Our target is RraB, a ribonuclease E inhibitor from Chitinophaga, or possibly one domain of it.

Here is its sequence: MTEKEVLIKKVVNEQLENIDGIISILGKKGKTEGSELLLLFYFFSSEENKLKVLENRLLNLGFTEEDLYEDEGDFSLDIEYETRFSKKSIVDIITTVSTLCVELDVEFDGWEAEV

The site combines a helical face, partly greasy and partly charged, with neighbouring strands rich in aromatic and acidic residues.

Against it, we start with this nanobody: QVQLVESGGGLVQAGGSLRLSCAASGRDFSRSPMGWFRQAQGKEREFVATIRWRGSRTYYTNSVKGRFTISRDDATNTVYLQMNSLKPEDTAIYYCAADDNPNSFLAGEEELYDYWGQGTQVTVSS

Backbone model:
């Protein structure tokens, strides 16, 4: 396994640490397989150009509602992704996002699901 | 030893304002969602407001939107709840809470918050 692949796995594992808890709560809130699910993603970097590249890549993948802004000496990108509720769908998109963050040297600052 | 300590509660007339503060210590909360929940006598604790650490993204229960404002000061590890246009139905014990998992989040979901304060009473008279 390459150094990059190891780092991607590390980021994925961190971002999915509480995935079963999240799935359980969504189920209690009435989400079932195939329900609509809105995911929000948060990124930051000291270099705005890295976030602009990430933004364009994510928009091409169907992400929407992008907001790129400066905050206390860093730059942040907030962006949304609509999907159908399933653990597989969430894991797949988190893996894709994590891979892009490692490739572009951008910090993946967390994600959330909207109920 | 993590501590969340609320202050600023009290008695106020309907239409009045209060500002709650929550001082956090014992760990780095700069990457933790922080928020407020409340419990009226005889009712289940309910979500009021939460704030994400970066970008100051905020979430509110519908009954307080436009009246309450959550904010945070990371330099002092403090979260605030500015409560305006208070109503008798806002009467409750208000709890400060913090989520220990900075990577994934569901705003307003009580079971995701790992740390809790002891609460401060807010009483709104008619």
């Amino acid at each position: 396994m390459t150094e990059k692949e190891v780092l991607i796995k590390k980021v994925v594992n961190e971002q999915l640490e509480n995935i079963d808890g999240i799935i359980s709560i969504l189920g209690k809130k009435g989400k079932t397989e195939g329900s609509e699910l809105l995911l929000l993603f948060y990124f930051f970097s000291s270099e705005e150009n890295k976030l602009k590249v990430l933004e364009n890549r994510l928009l091409n993948l169907g992400f929407t509602e992008e907001d790129l802004y400066e905050d206390e000496g860093d730059f942040s990108l907030d962006i949304e992704y609509e999907t159908r509720f399933s653990k597989k769908s969430i894991v797949d998109i988190i893996t894709t996002v994590s891979t892009l963050c490692v490739e572009l040297d951008v910090e993946f600052d967390g994600w959330e699901a909207e109920v | 030893q993590v501590q969340l300590v609320e202050s600023g509660g009290g008695l106020v007339q309907a239409g009045g304002s209060l500002r709650l503060s929550c001082a956090a210590s014992g760990r780095d909360f700069s990457r933790s969602p922080m928020g407020w929940f409340r419990q009226a006598q005889g009712k289940e604790r309910e979500f009021v407001a939460t704030i994400r650490w970066r970008g100051s993204r905020t979430y509110y229960t519908n009954s307080v939107k436009g009246r309450f404002t959550i904010s945070r000061d990371d330099a002092t590890n403090t979260v605030y709840l500015q409560m305006n246009s208070l109503k008798p139905e806002d009467t409750a014990i208000y709890y400060c809470a913090a989520d220990d998992n900075p990577n994934s989040f569901l705003a307003g979901e009580e079971e995701l918050y790992d740390y809790w304060g002891q609460g401060t009473q807010v009483t709104v008279s008619s």

Numbering is sequential along each chain, with no antibody scheme. Every structure and outcome here is computed, and none has been checked by experiment.

At the outset, the binder's CDR1 and CDR2 face the strands around target Y42, F44 and D109. Its CDR3 runs alongside the strand carrying target W111 and reaches the helical face at I22, I25 and L26. Each round edits the best design so far, which we call the template.

## Round 1: E109D

We evaluate the E109D variant, and the predicted verdict is detrimental. Binder E109, in CDR3, rests against target I25 and K29 and forms a salt bridge with the lysine. Aspartate keeps the charge but is one carbon shorter, and it only grazes I25. Binder F105 also loses its backbone bond to target A113, and binder L106 its contact with target L26. Reach seems to matter as well as charge. We keep the template.

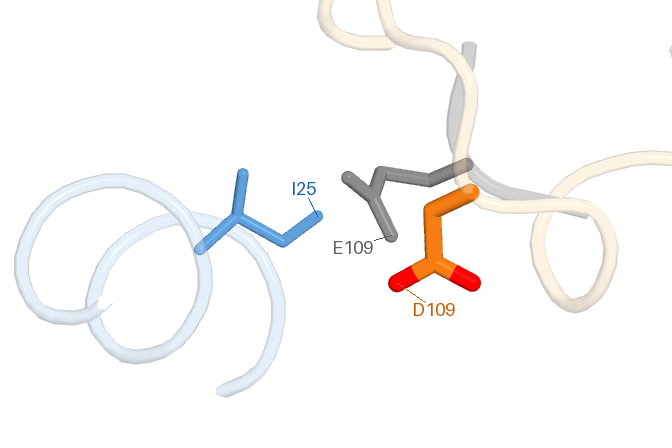
E109D beside target I25, with the old binder laid onto the new pose, the old side chain gray, the new one orange and target residues blue. The close-ups each come from a single predicted structure, whose polar contacts are dashed; a bond that most other predictions lack is treated as absent in the text.

## Round 2: R57D

In our computational screen, R57D is predicted to weaken binding. Binder R57, in CDR2, lies against target Y42 and hydrogen-bonds to it. The aspartate variant has no reliable pose, so we cannot describe its contacts. A negative charge plausibly sits badly near these acidic strands, and the arginine stays.

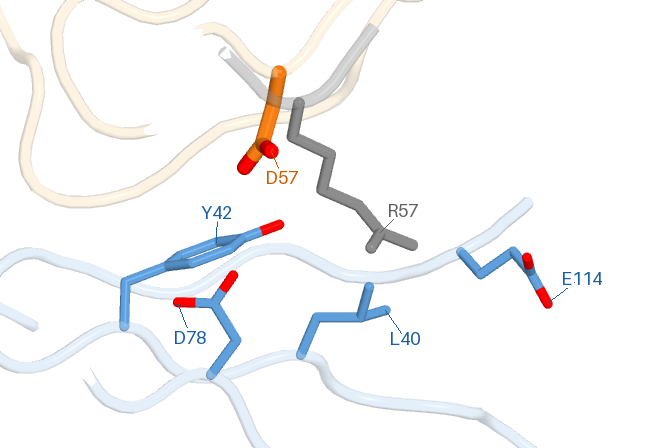
R57D with target L40, Y42, D78 and E114.

## Round 3: G55H

If we introduce G55H, what we expect to see is steady binding. This CDR2 glycine merely brushes target Y69 and D71. Histidine meets target Y42, F43 and D109, hydrogen-bonds to Y69, D78 and D109, and bonds to D71 through its backbone. Those additions bring no clear gain, perhaps because burying polar groups has a cost of its own. We leave the glycine in place.

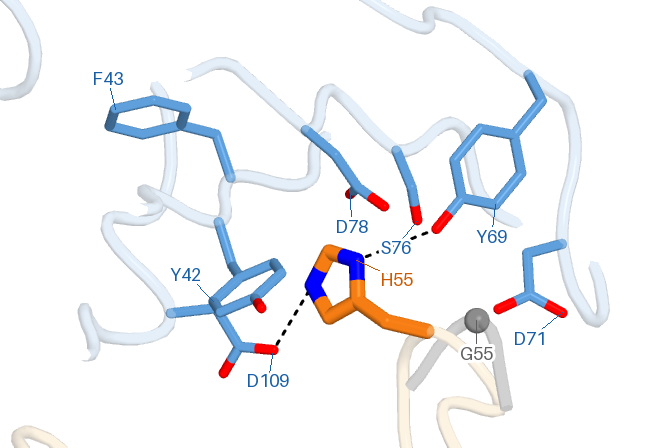
G55H among target Y42, F43, Y69, D71, D78 and D109.

## Round 4: R52F

If the binder is given R52F, it is predicted to bind the target worse. Binder R52, in CDR2, leans on target Y42 and holds target D109 through a salt bridge and a hydrogen bond to its backbone. Phenylalanine can supply neither polar interaction, which may explain the result, though its pose is too uncertain to tell. The template stands.

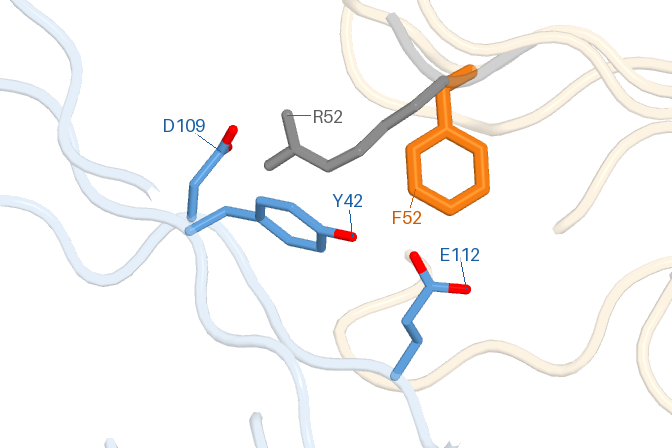
R52F with target Y42, D109 and E112.

## Round 5: R54P

The modelled affinity of the R54P variant, set against the template, comes out behind. Binder R54, also in CDR2, covers target F44 and pairs with target D109. Proline removes the charge and constrains the backbone. Either could be responsible, and we have no trustworthy pose to separate them. We retain the arginine.

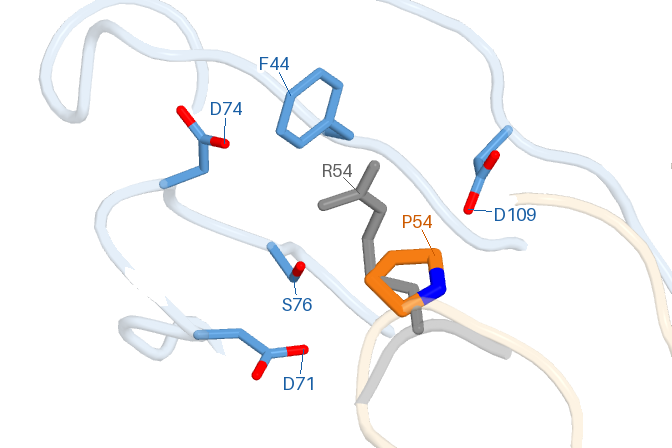
R54P with target F44, D71, D74, S76 and D109.

## Round 6: L106I

We evaluate L106I, and the predicted verdict is strongly beneficial. Binder L106, in CDR3, nestles among target I22, I25, L26 and A113. Isoleucine keeps the helical contacts and exchanges A113 for V115. The two side chains are the same size, so branching nearer the backbone probably suits this greasy patch better, although the contacts alone hardly explain so large a gain. This becomes our template.

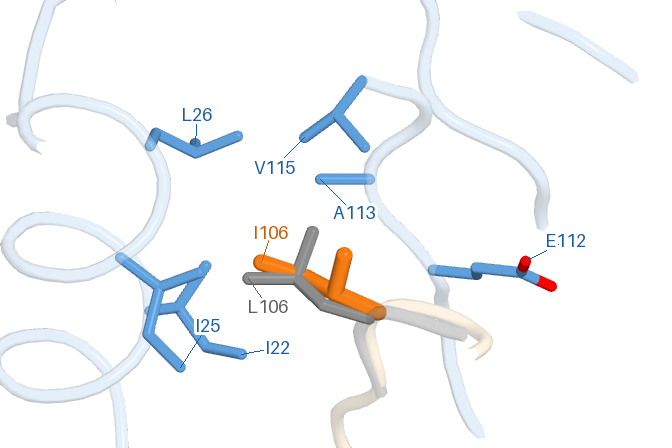
L106I among target I22, I25, L26, A113 and V115.

## Round 7: R31W

Our screen predicts that R31W weakens binding. Binder R31, in CDR1, forms a salt bridge with target D109, whereas tryptophan only skims that residue. We appear to give up a charge pair and get little from the large ring in return, so R31 stays.

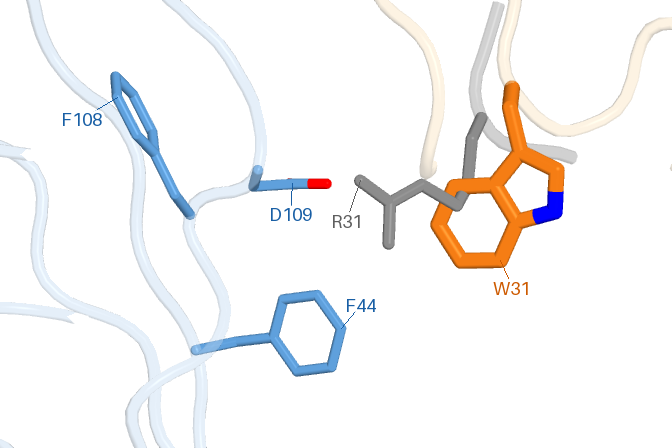
R31W with target F44, F108 and D109.

## Round 8: S104G

If we introduce S104G, we expect much the same binding. Binder S104, in CDR3, touches target I22 and W111. Glycine gives up that packing but makes backbone hydrogen bonds to target N18 and W111. Nearby, binder P102 gains a backbone bond to W111 as N103 loses one, and binder N101 bonds to target E17. These exchanges seem to cancel, and we keep serine.

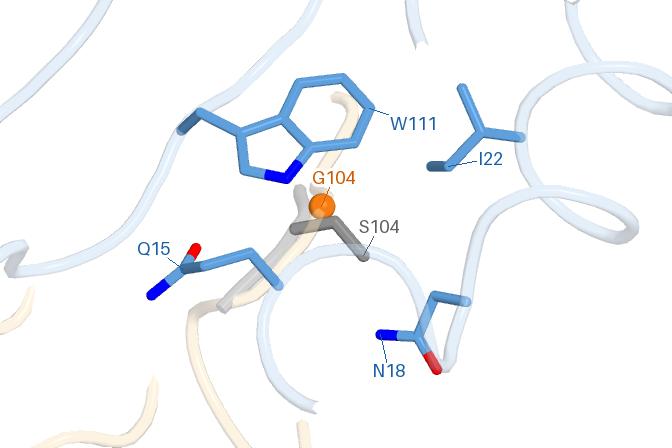
S104G with target Q15, N18, I22 and W111.

## Round 9: L112Y

Given L112Y, the binder is predicted to bind the target far worse. Binder L112, in CDR3, sits against target I22 and I25. Tyrosine still touches both, but binder E111 loses its contact with I25. The larger, more polar ring may fit the helix poorly, though so small a change in contacts does not account for the size of the drop. Leucine stays.

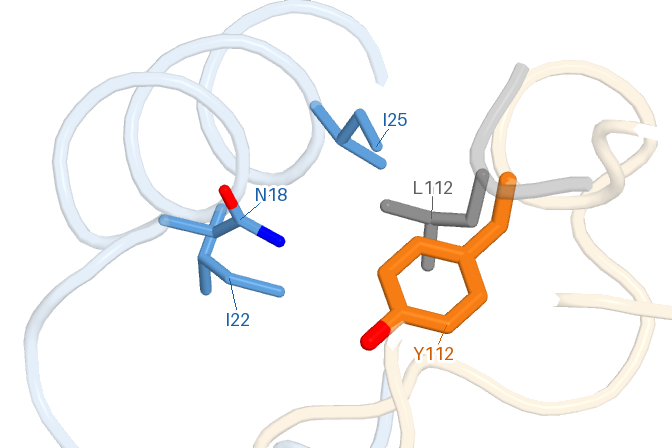
L112Y with target N18, I22 and I25.

## Round 10: N103R

The computed affinity of the N103R variant comes out about even with the template. Binder N103, in CDR3, lies against target E14 and Q15, hydrogen-bonds to both, and pairs its backbone with target W111. Arginine preserves the packing and backbone pairing, while trading the other bonds for one to the backbone of target D109. It looks like a fair swap, and the template is unchanged.

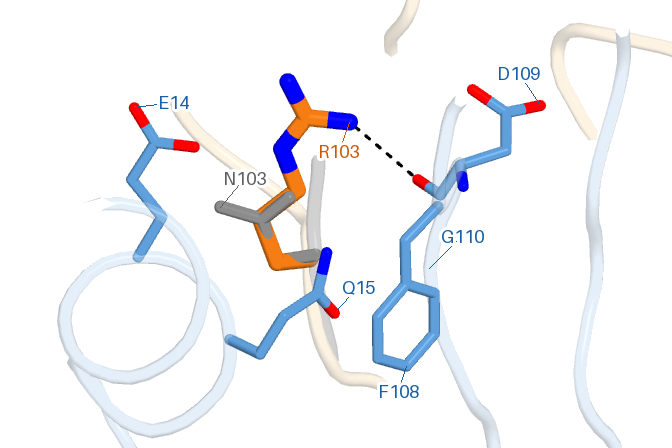
N103R with target E14, Q15, D109 and G110.

## Round 11: I106Y

We evaluate I106Y, and the predicted verdict is strongly detrimental. Tyrosine keeps isoleucine's contacts with target I25 and V115, but leaves I22 and L26 and meets K29. Further away, binder R31 and R54 lose their salt bridges to target D109, although R54 gains a hydrogen bond to target S76. Binder F105 also parts from target E112. The ring is probably too bulky for the patch and shifts the whole binder. We stay with isoleucine.

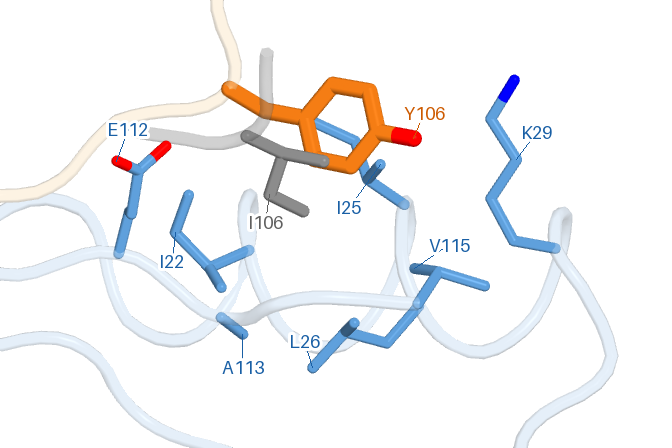
I106Y with target I22, I25, L26, K29 and V115.

## Round 12: W53G

In our screen, W53G is predicted to strengthen binding. Binder W53, in CDR2, presses against target D109 and hydrogen-bonds to it. Glycine makes no lasting contact with the target, but its neighbour R54 now settles against D109. Removing the ring may give that arginine room or let the loop relax. We carry W53G forward alongside L106I.

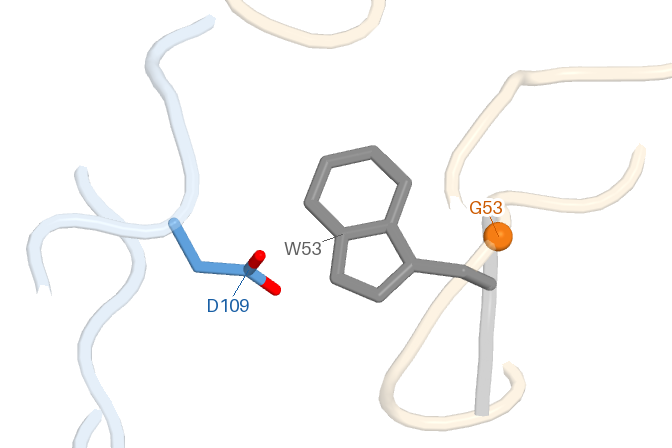
W53G beside target D109.

## Round 13: S104G

If we introduce S104G on this new template, the prediction is steady binding. Serine's packing against target I22 and W111 again gives way to a backbone bond with W111. As before, binder P102 bonds to W111 in place of N103, and binder N101 reaches target E17. This time there is no bond to target N18, and binder E109 loses its packing against target K29. The loop seems to accommodate either small residue, and serine remains.

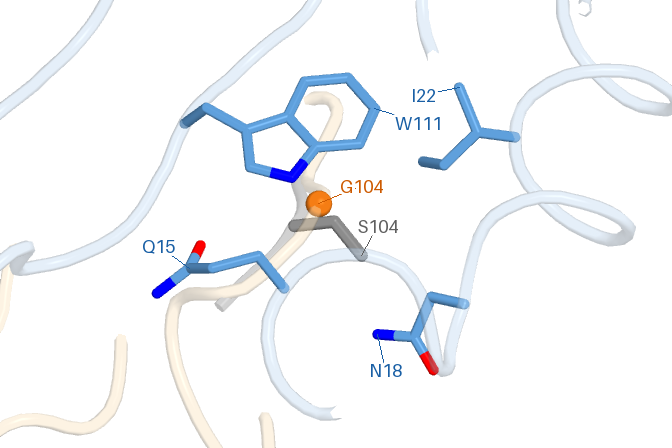
S104G in the W53G background, with target Q15, N18, I22 and W111.

## Round 14: R52Q

With R52Q, the binder is expected to bind the target worse. Glutamine hydrogen-bonds to target E112, but lacks arginine's contact with target Y42 and its salt bridge to D109. Binder Y59 loses its bond to Y42 too, while binder R57 picks up target L40 and E80. Taken with R52F, this suggests the position needs a long, positive side chain. We keep R52.

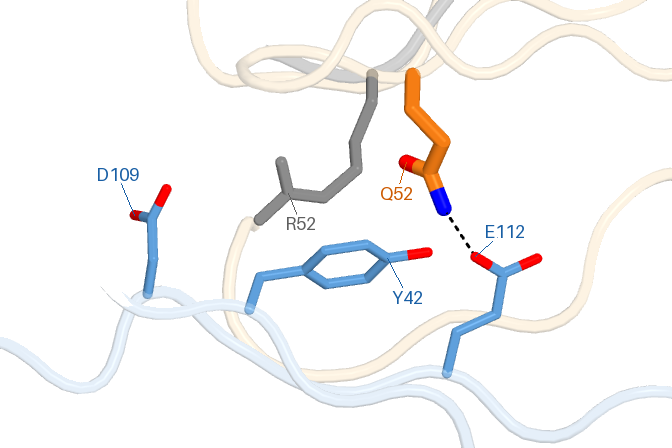
R52Q with target Y42, D109 and E112.

## Round 15: I106V

The predicted affinity of the I106V variant falls behind the template's. Valine branches like isoleucine and still meets target I22, I25 and V115, but with one carbon fewer it misses L26. Considering leucine and tyrosine as well, we can infer that this patch is selective for both size and shape. Isoleucine stays.

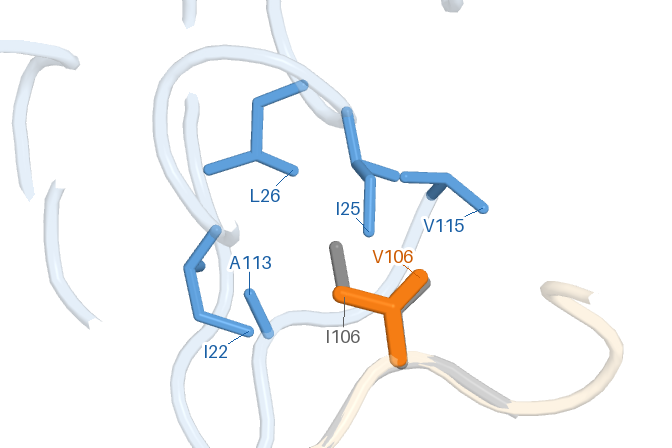
I106V among target I22, I25, L26, A113 and V115.

## Round 16: A107I

We evaluate A107I, and the predicted verdict is detrimental. Binder A107, in CDR3, makes only glancing contact with target E112. Isoleucine sits firmly against it, while binder F105 loses its contact there. Binder R52 abandons target Y42 and D109 to pair with E112, binder R57 pairs with D109, and binder R54 meets target D74. The added bulk appears to rearrange the interface unfavourably, so we keep alanine.

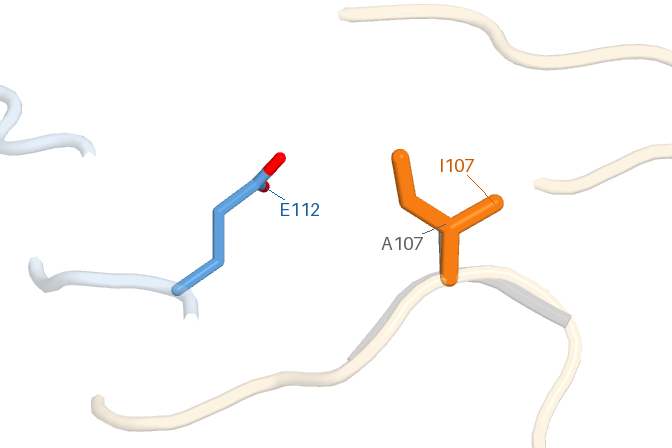
A107I beside target E112.

## What this target wants

Our best design carries W53G and L106I. It is predicted to bind far better than the starting nanobody, and its interface is modelled with confidence.

Here is the final sequence: QVQLVESGGGLVQAGGSLRLSCAASGRDFSRSPMGWFRQAQGKEREFVATIRGRGSRTYYTNSVKGRFTISRDDATNTVYLQMNSLKPEDTAIYYCAADDNPNSFIAGEEELYDYWGQGTQVTVSS

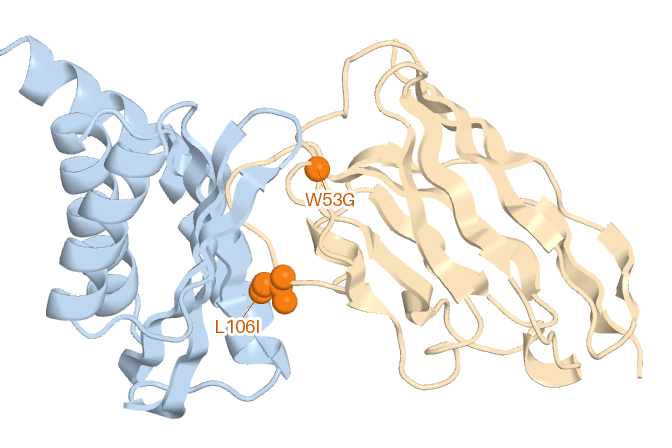
The final complex, with the target pale blue, the binder pale orange and the side chains that differ from the start as orange spheres.

On the acidic strands, the predictions favor arginines at binder positions 31, 52, 54 and 57. In the final model, R31 and R52 pair with target D109, R54 pairs with target D74, and all lie against target Y42 or F44. Beside them, glycine is preferred to tryptophan at binder position 53.

On the helical face, they favor medium-sized aliphatic side chains: isoleucine at binder position 106, among target I22, I25, L26 and V115, and leucine at binder position 112. Binder position 109 does better with glutamate, long enough to reach target K29.

Between these regions, binder N103 and F105 pair their backbones with the strand carrying target W111 and A113, and binder positions 103 and 104 tolerate the alternatives tried. Binder F105, Y59 and E111 all make contacts, but their side chains remain untested.

The predictions argue against removing those arginines, shortening binder residues 106 or 109, placing tyrosine at binder positions 106 or 112, or adding bulk at 107. Throughout, they favor a good fit and well-placed charges over simply adding contacts.